# Designing a minibinder for methylated-DNA--[protein]-cysteine S-methyltransferase

The target is methylated-DNA--[protein]-cysteine S-methyltransferase from Actinomycetaceae.

Target sequence: MLTWTTTSSPLGELMLMATEKGIVRVAFEREGFGAVRERVARALGAGLVEDARPFAEAESQLDGYWSAGRRAFDLPLDWSLTSGFHGEVERLLPSIPYGETLTYSRLAALAGRPKAHRAAASACARNPLPIIVPCHRVTRRDGGLGGYLGGIDAKRFLLDLEKAATR

Starting binder: MSRVERVAKRVEEVKERFLEEFYGRGIKPDSSDPIERILYGMANFANARGRKVAAREPDEEKALRIAREMLELAKELLEALKRHN

Co-folded model of the target and the binder:
């Protein structure tokens, strides 16, 4: 069974989706919540139920993050939407300290494939759990932000917030 | 116009006045100042929360007061963040 809710954020509305294992998807409004729900439901072979109750803790932690009082998430996650090298890269993202960034090349090296920076960038761009799994902390070597599922303004906001909170 | 829509419009007006009062004009997400970018996001967050409260709260004036309080909290957070820079 696949539950979902929407919640407010400084980035606009977010949609959260969960299985029995944990949060499986975080989506930005620009992605089209209905389309995302259908795609995840198809991928997991699961029915959809709108229910905010399973997300109370996630919403609490997100509120803490927006207020700069929380720097890391402690939530059960379901990694079912990713696998292979992409999954390996995405699981490393929480190790990037709050307020810091890495390049895509450095992330690829940490994942054991130092020449695979394009694949690392793809893993970040396809991260099903943005914000909670901090793909926004990965940037290009030239200082450019690269792509982001929520758009460049959202990525910039997250980086601005973390930098302001650590200075 | 429904009660929810009316209150939501008033909450939006509170957001716009907050932004104008603090910076003299509407703040945009593409500002070159990172503090202004954060403020814009926080104002949107407070507005969205105020609209959700308005959807549940039958007292329109109470809903607007809560929205204003949330915007003031966002301002205080940003001032605290500026002092850490």
């Amino acid at each position: 069974m696949l539950t979902w809710t929407t919640t407010s954020s400084p980035l606009g509305e977010l949609m959260l989706m969960a299985t029995e294992k944990g949060i499986v998807r975080v989506a930005f409004e620009r992605e089209g919540f209905g389309a995302v729900r259908e795609r995840v439901a198809r991928a997991l072979g699961a029915g959809l139920v709108e229910d905010a109750r399973p997300f109370a803790e996630a919403e609490s932690q997100l509120d803490g993050y927006w207020s700069a009082g929380r720097r890391a998430f402690d939530l059960p996650l379901d990694w079912s939407l990713t696998s292979g090298f992409h999954g390996e890269v995405e699981r490393l993202l929480p190790s990037i300290p709050y307020g810091e960034t890495l390049t895509y090349s450095r992330l690829a090296a940490l994942a054991g494939r130092p020449k695979a920076h394009r694949a690392a960038a793809s893993a970040c761009a396809r991260n099903p759990l943005p914000i909670i799994v901090p793909c926004h902390r990965v940037t290009r070597r030239d200082g450019g932000l690269g792509g982001y599922l929520g758009g460049i303004d959202a990525k910039r906001f997250l980086l601005d917030l973390e930098k302001a909170a650590t200075r | 116009m429904s009660r929810v829509e009316r209150v939501a419009k008033r909450v939006e007006e509170v957001k716009e006045r907050f932004l104008e009062e603090f910076y003299g004009r509407g703040i945009k997400p593409d500002s070159s100042d990172p503090i202004e970018r954060i403020l814009y996001g926080m104002a949107n967050f407070a507005n969205a929360r105020g609209r959700k409260v308005a959807a549940r709260e039958p007292d329109e004036e109470k809903a607007l007061r809560i929205a204003r309080e949330m915007l003031e909290l966002a301002k205080e957070l940003l001032e605290a963040l500026k002092r850490h820079n």

All structures and binding outcomes here are computer predictions, not measurements.

## Trial 1: R37E/F45Y/L81P

Problem: The starting binder is our template. What does R37E/F45Y/L81P do to it?

Solution: Predicted affinity falls. In the template, helix 2 sets Arg37 against target Asp160 and Phe45 against target Ser8, Ser9, Pro10 and Trp66, while Leu81 in helix 3 meets target Ala164 and Ala165. The variant cannot be placed reliably. Charge reversal, an added hydroxyl or a helix-breaking proline could each contribute.

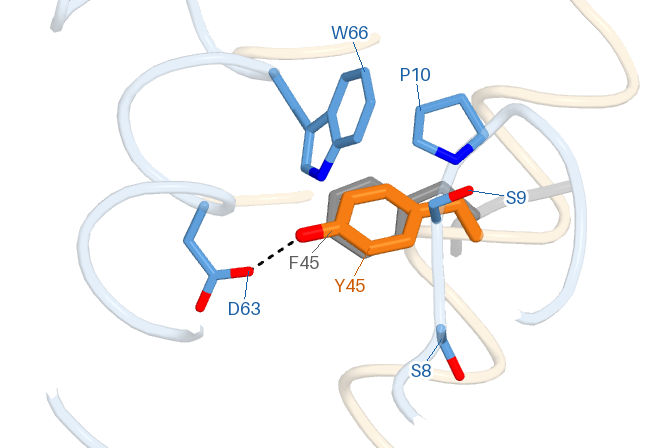
F45Y, with the old side chain gray, the new one orange, and target residues including Pro10 and Trp66 blue. Throughout, dashed lines are the polar contacts of just the one model drawn; the text counts only contacts that most of the models share.

## Trial 2: P34N

Problem: How does P34N, in helix 2, fare?

Solution: It is predicted to diminish binding. Binder Pro34 rests on target Asp160, and with asparagine no dependable binding mode emerges. The rigid ring may supply both packing and local backbone shape.

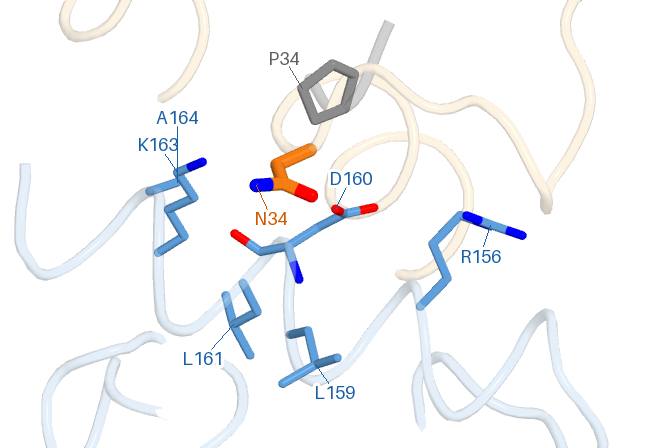
P34N overlaid on the template's pose, near target Asp160 and Leu161.

## Trial 3: R37E

Problem: What happens with R37E alone?

Solution: The predicted effect is negative. Binder Arg37 forms a salt bridge with target Asp160, despite lying near the target's positive Arg156. The variant's placement is uncertain, but glutamate would probably repel Asp160, and any attraction to Arg156 seems not to compensate.

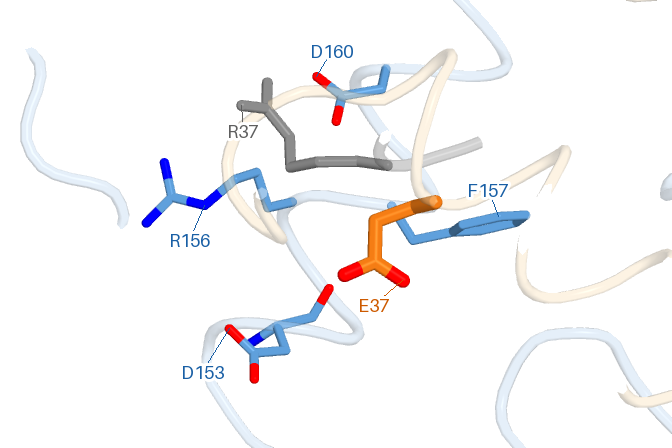
R37E overlaid on the template's pose, near target Arg156 and Asp160.

## Trial 4: M42D/F45L/N85L

Problem: M42D/F45L/N85L alters helix 2 and the binder's last residue. Which way does it go?

Solution: It brings a predicted loss. Binder Met42 grazes target Pro10, Trp66, Phe157 and Leu161, and Asn85 skims target Arg167. The variant has no trustworthy pose. A charge beside that hydrophobic patch could be costly, as could losing the Phe45 ring, but this trial cannot separate them.

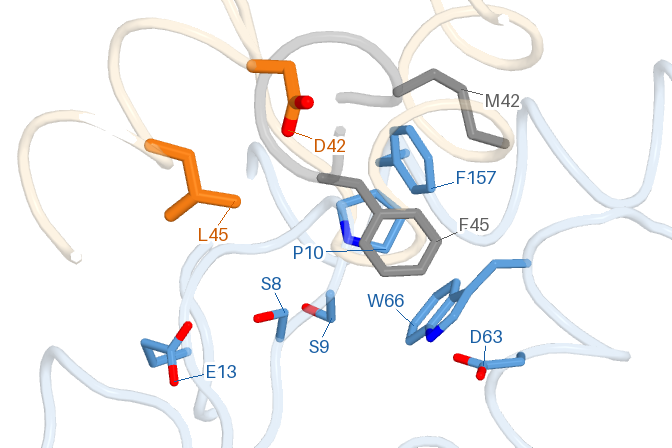
M42D/F45L overlaid on the template's pose, near target Pro10, Trp66 and Phe157.

## Trial 5: F45I

Problem: F45I exchanges one hydrophobic side chain for another. What follows?

Solution: It is expected to reduce affinity. Binder Phe45 spans the target's Ser8 to Pro10 stretch and Trp66, whereas isoleucine yields no convincing complex. A shorter, branched side chain probably cannot cover that surface as a flat ring does.

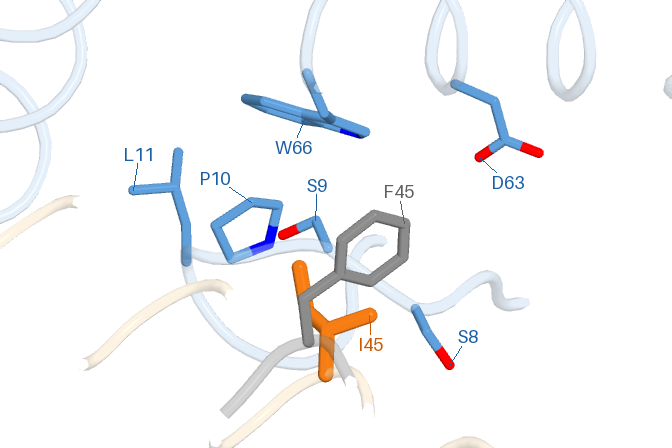
F45I overlaid on the template's pose, near target Ser8, Pro10 and Trp66.

## Trial 6: Y40L/G50S/N85T

Problem: What comes of Y40L/G50S/N85T, two substitutions in helix 2 and one at the tail?

Solution: Predicted affinity rises sharply, and this becomes the template. Binder positions 40 and 50 hold no lasting target contact before or after, and Thr85 gives up a faint touch on target Arg167. Yet the binder shifts: Met42 settles against target Pro10 and Trp66, and Phe45 reaches target Asp63. The benefit may be indirect, perhaps through a steadier helix 2, but no single substitution can be credited.

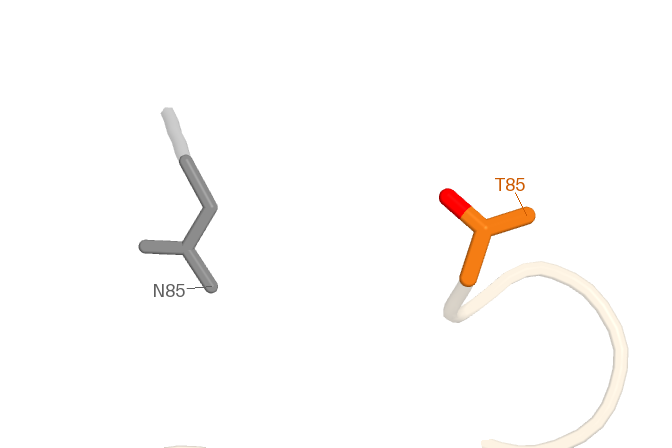
N85T, with the old binder overlaid on the new pose and no target residue close enough to draw.

## Trial 7: K82R

Problem: K82R keeps a positive charge in helix 3. What do you expect?

Solution: The result is a large predicted loss. Neither side chain steadily touches the target, though binder Phe45 loses its contact with target Asp63. The contacts do not explain so large an effect.

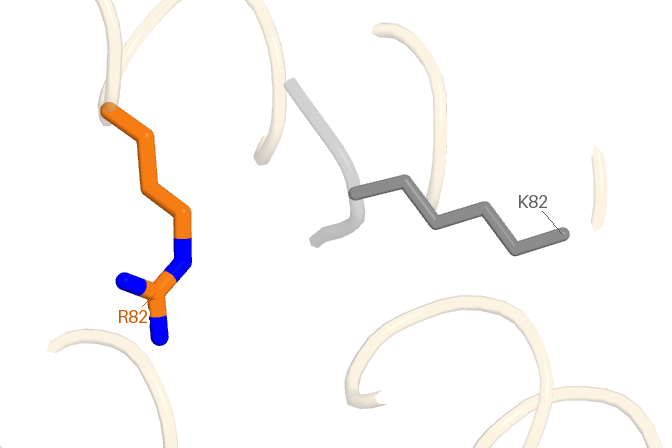
K82R, with the old binder overlaid on the new pose and no target residue within drawing range.

## Trial 8: I35F/I38L/K62Y

Problem: How does the template respond to I35F/I38L/K62Y, across helices 2 and 3?

Solution: Predicted affinity is about the same, so the template stays. Binder Leu38 keeps isoleucine's contacts with target Asp160 and Leu161 and adds Phe157. Phe35 loses a light touch on target Ala164, while Tyr62, like lysine, only brushes target Ala56. Binder Arg37 stops packing against target Arg156. These small changes may cancel.

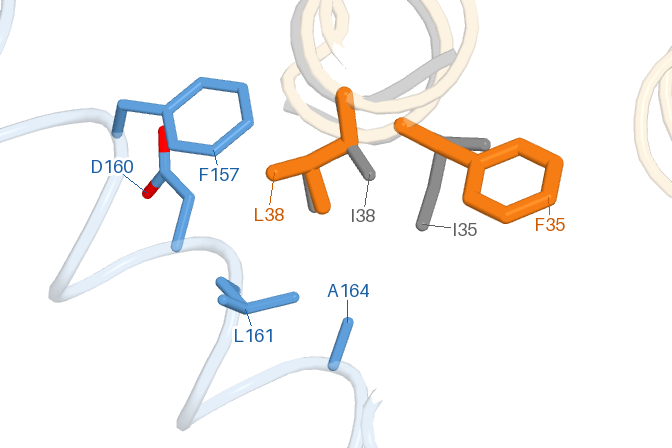
I35F/I38L beside target Phe157, Asp160, Leu161 and Ala164.

## Trial 9: G41Y/F45V/K62L

Problem: G41Y/F45V/K62L adds one ring to helix 2, removes another, and takes a charge from helix 3. What is the balance?

Solution: It is predicted to diminish binding greatly. In the template, Gly41 lies lightly against target Pro10 and Phe157, and Lys62 against target Ala56. The variant finds no reliable orientation. Losing the broad packing of Phe45 is a plausible cause, given F45I, although valine is not tested alone.

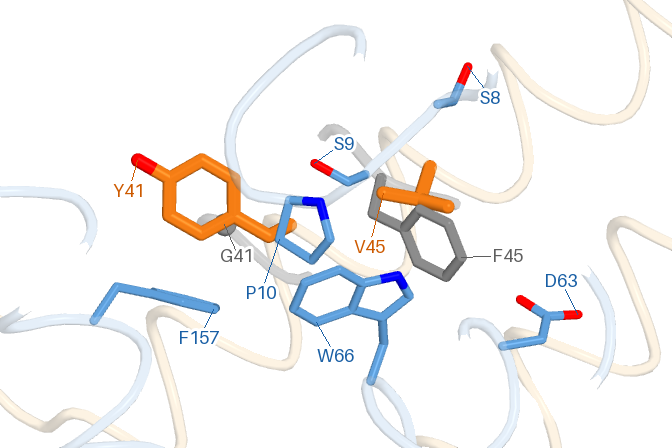
G41Y/F45V beside target Pro10, Trp66 and Phe157.

## Trial 10: F45R

Problem: What does a positive charge do in F45R?

Solution: Predicted affinity falls steeply. Arginine might in principle pair with target Asp63, which Phe45 touches, but no credible complex forms in the model. Target Pro10 and Trp66 appear to need a nonpolar face.

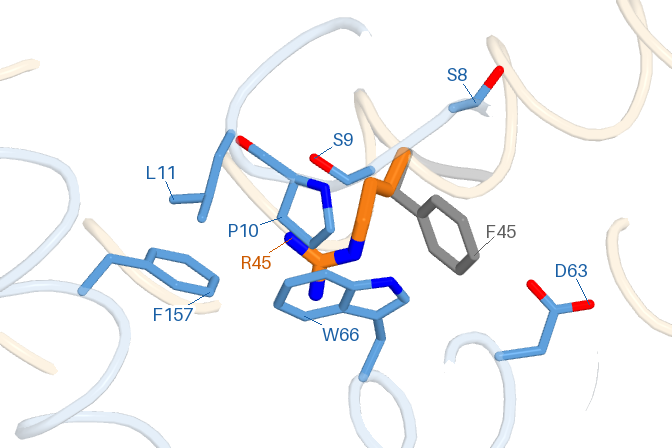
F45R overlaid on the template's pose, near target Pro10, Asp63 and Trp66.

## Trial 11: G41W

Problem: G41W swaps the smallest residue for the largest. What results?

Solution: The predicted effect is roughly neutral, and the template is kept. Binder Trp41 packs against target Pro10, Leu11, Asp153 and Phe157, and Met42 also gains Phe157. However, Arg37 loses its packing with target Arg156, and Phe45 with target Asp63. There seems to be room for bulk, but the new contacts may merely offset the lost ones.

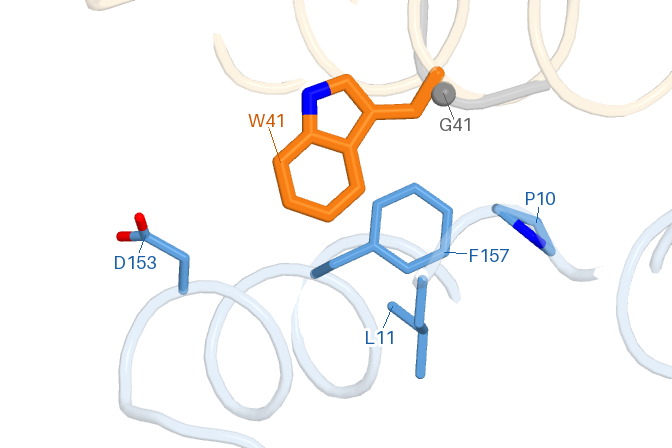
G41W beside target Pro10, Leu11, Asp153 and Phe157.

## Trial 12: I27L

Problem: I27L moves a side-chain branch in a binder loop. How does it turn out?

Solution: It is expected to reduce affinity substantially. Neither residue maintains a target contact, yet the interface rearranges. Binder Leu73 gains target Asp63 and Ser67, and Leu77 gains Ser67, while Arg37, Met42 and Phe45 lose packing with target Arg156, Pro10 and Asp63, respectively. The loop may help position helix 2.

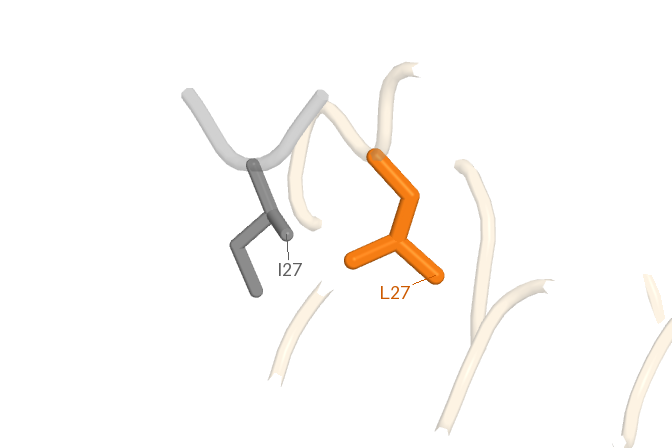
I27L, with the old binder overlaid on the new pose and no target residue near enough to show.

## Trial 13: M42Q

Problem: M42Q puts a polar amide in helix 2. What is the effect?

Solution: It is predicted to boost binding, and the variant becomes the template. Methionine's packing against target Pro10 and Trp66 gives way to a hydrogen bond from Gln42 to the Trp66 backbone. Binder Leu73 gains target Ser67, while Arg37 loses its packing with target Arg156. Glutamine has a similar reach to methionine, and probably helps by satisfying a backbone group without adding charge.

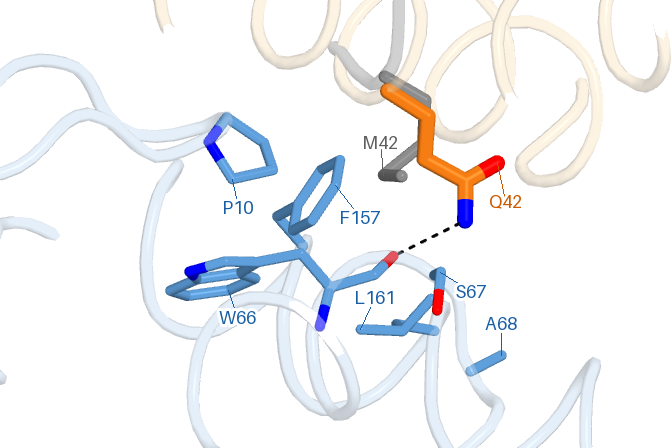
M42Q beside target Pro10, Trp66 and Ser67.

## Trial 14: R37P/R49V/L73V

Problem: R37P/R49V/L73V shortens three helical side chains. Where does that lead?

Solution: The predicted effect is strongly negative. In the template, Arg37 pairs with target Asp160, Arg49 forms salt bridges with target Glu59 and Asp63, and Leu73 rests on target Ser67. The variant cannot be positioned with confidence. Its new residues cannot form salt bridges, and proline may distort helix 2, but each substitution's share is unknown.

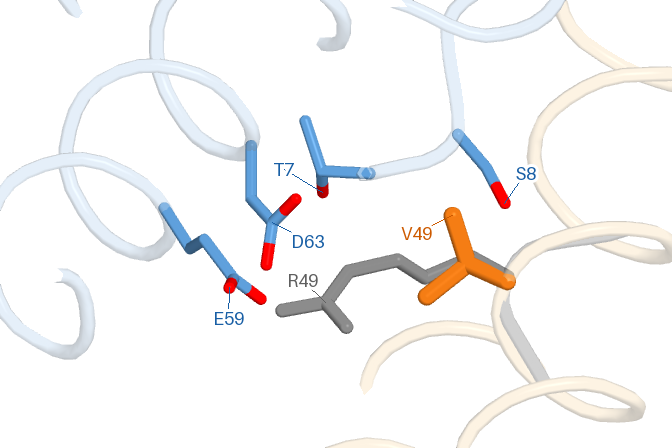
R49V overlaid on the template's pose, near target Ser8, Glu59 and Asp63.

## Trial 15: F45L

Problem: What does F45L do by itself?

Solution: Predicted affinity falls a long way. Binder Phe45 lies across target Ser8, Ser9, Pro10, Asp63 and Trp66, while leucine leaves the binding mode unresolved. As with isoleucine, hydrophobicity without the ring's shape seems insufficient.

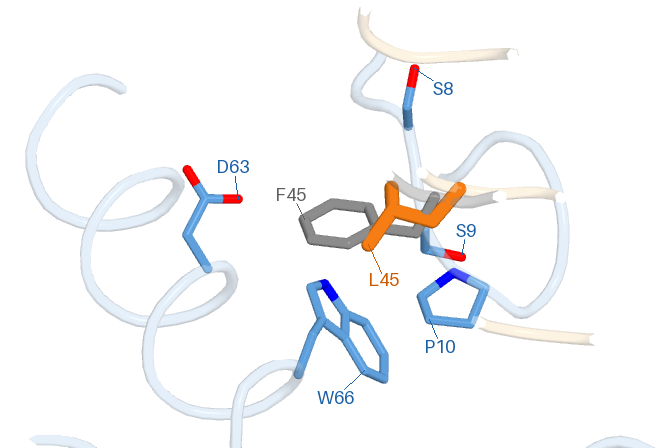
F45L beside target Ser8, Ser9, Pro10, Asp63 and Trp66.

## The final design and what the target wants

The best design is that of trial 13, carrying Y40L/M42Q/G50S/N85T, with a large predicted gain over the start and a confidently modelled interface.

Final binder: MSRVERVAKRVEEVKERFLEEFYGRGIKPDSSDPIERILLGQANFANARSRKVAAREPDEEKALRIAREMLELAKELLEALKRHT

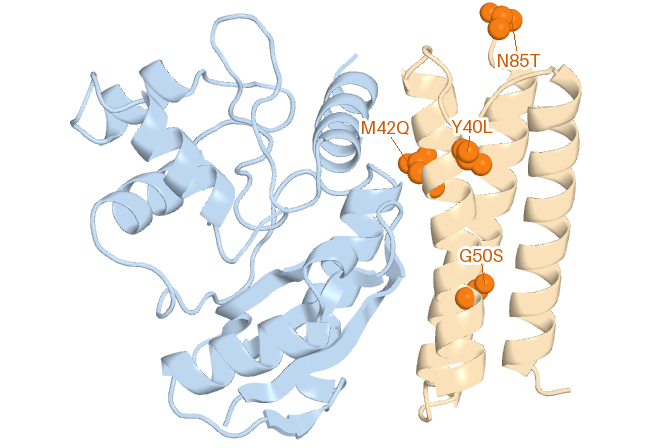
The final complex, with the target pale blue, the binder pale orange and the side chains that differ from the start as orange spheres.

The predictions favor an interface carried by binder helix 2. At its centre they favor phenylalanine at 45, against target Pro10 and Trp66, and glutamine over methionine at 42, bonding to the Trp66 backbone.

Positive side chains flank this centre: Arg37 meets target Asp160, Arg49 meets target Glu59 and Asp63, and Lys52 meets target Glu13 while hydrogen bonding to target Thr6. Of these three, only Arg37 is tested alone. Binder Pro34 and Ile38 add nonpolar packing around target Asp160, as Leu73 does at target Ser67. Leu40, Ser50 and Thr85 are favored as a set, despite lacking steady target contacts.

The predictions argue against aliphatic or positive replacements for Phe45, glutamate at 37 and asparagine at 34, and show no benefit from tryptophan at 41. They also favor keeping Ile27 and Lys82, where even conservative substitutions away from the interface bring large predicted losses.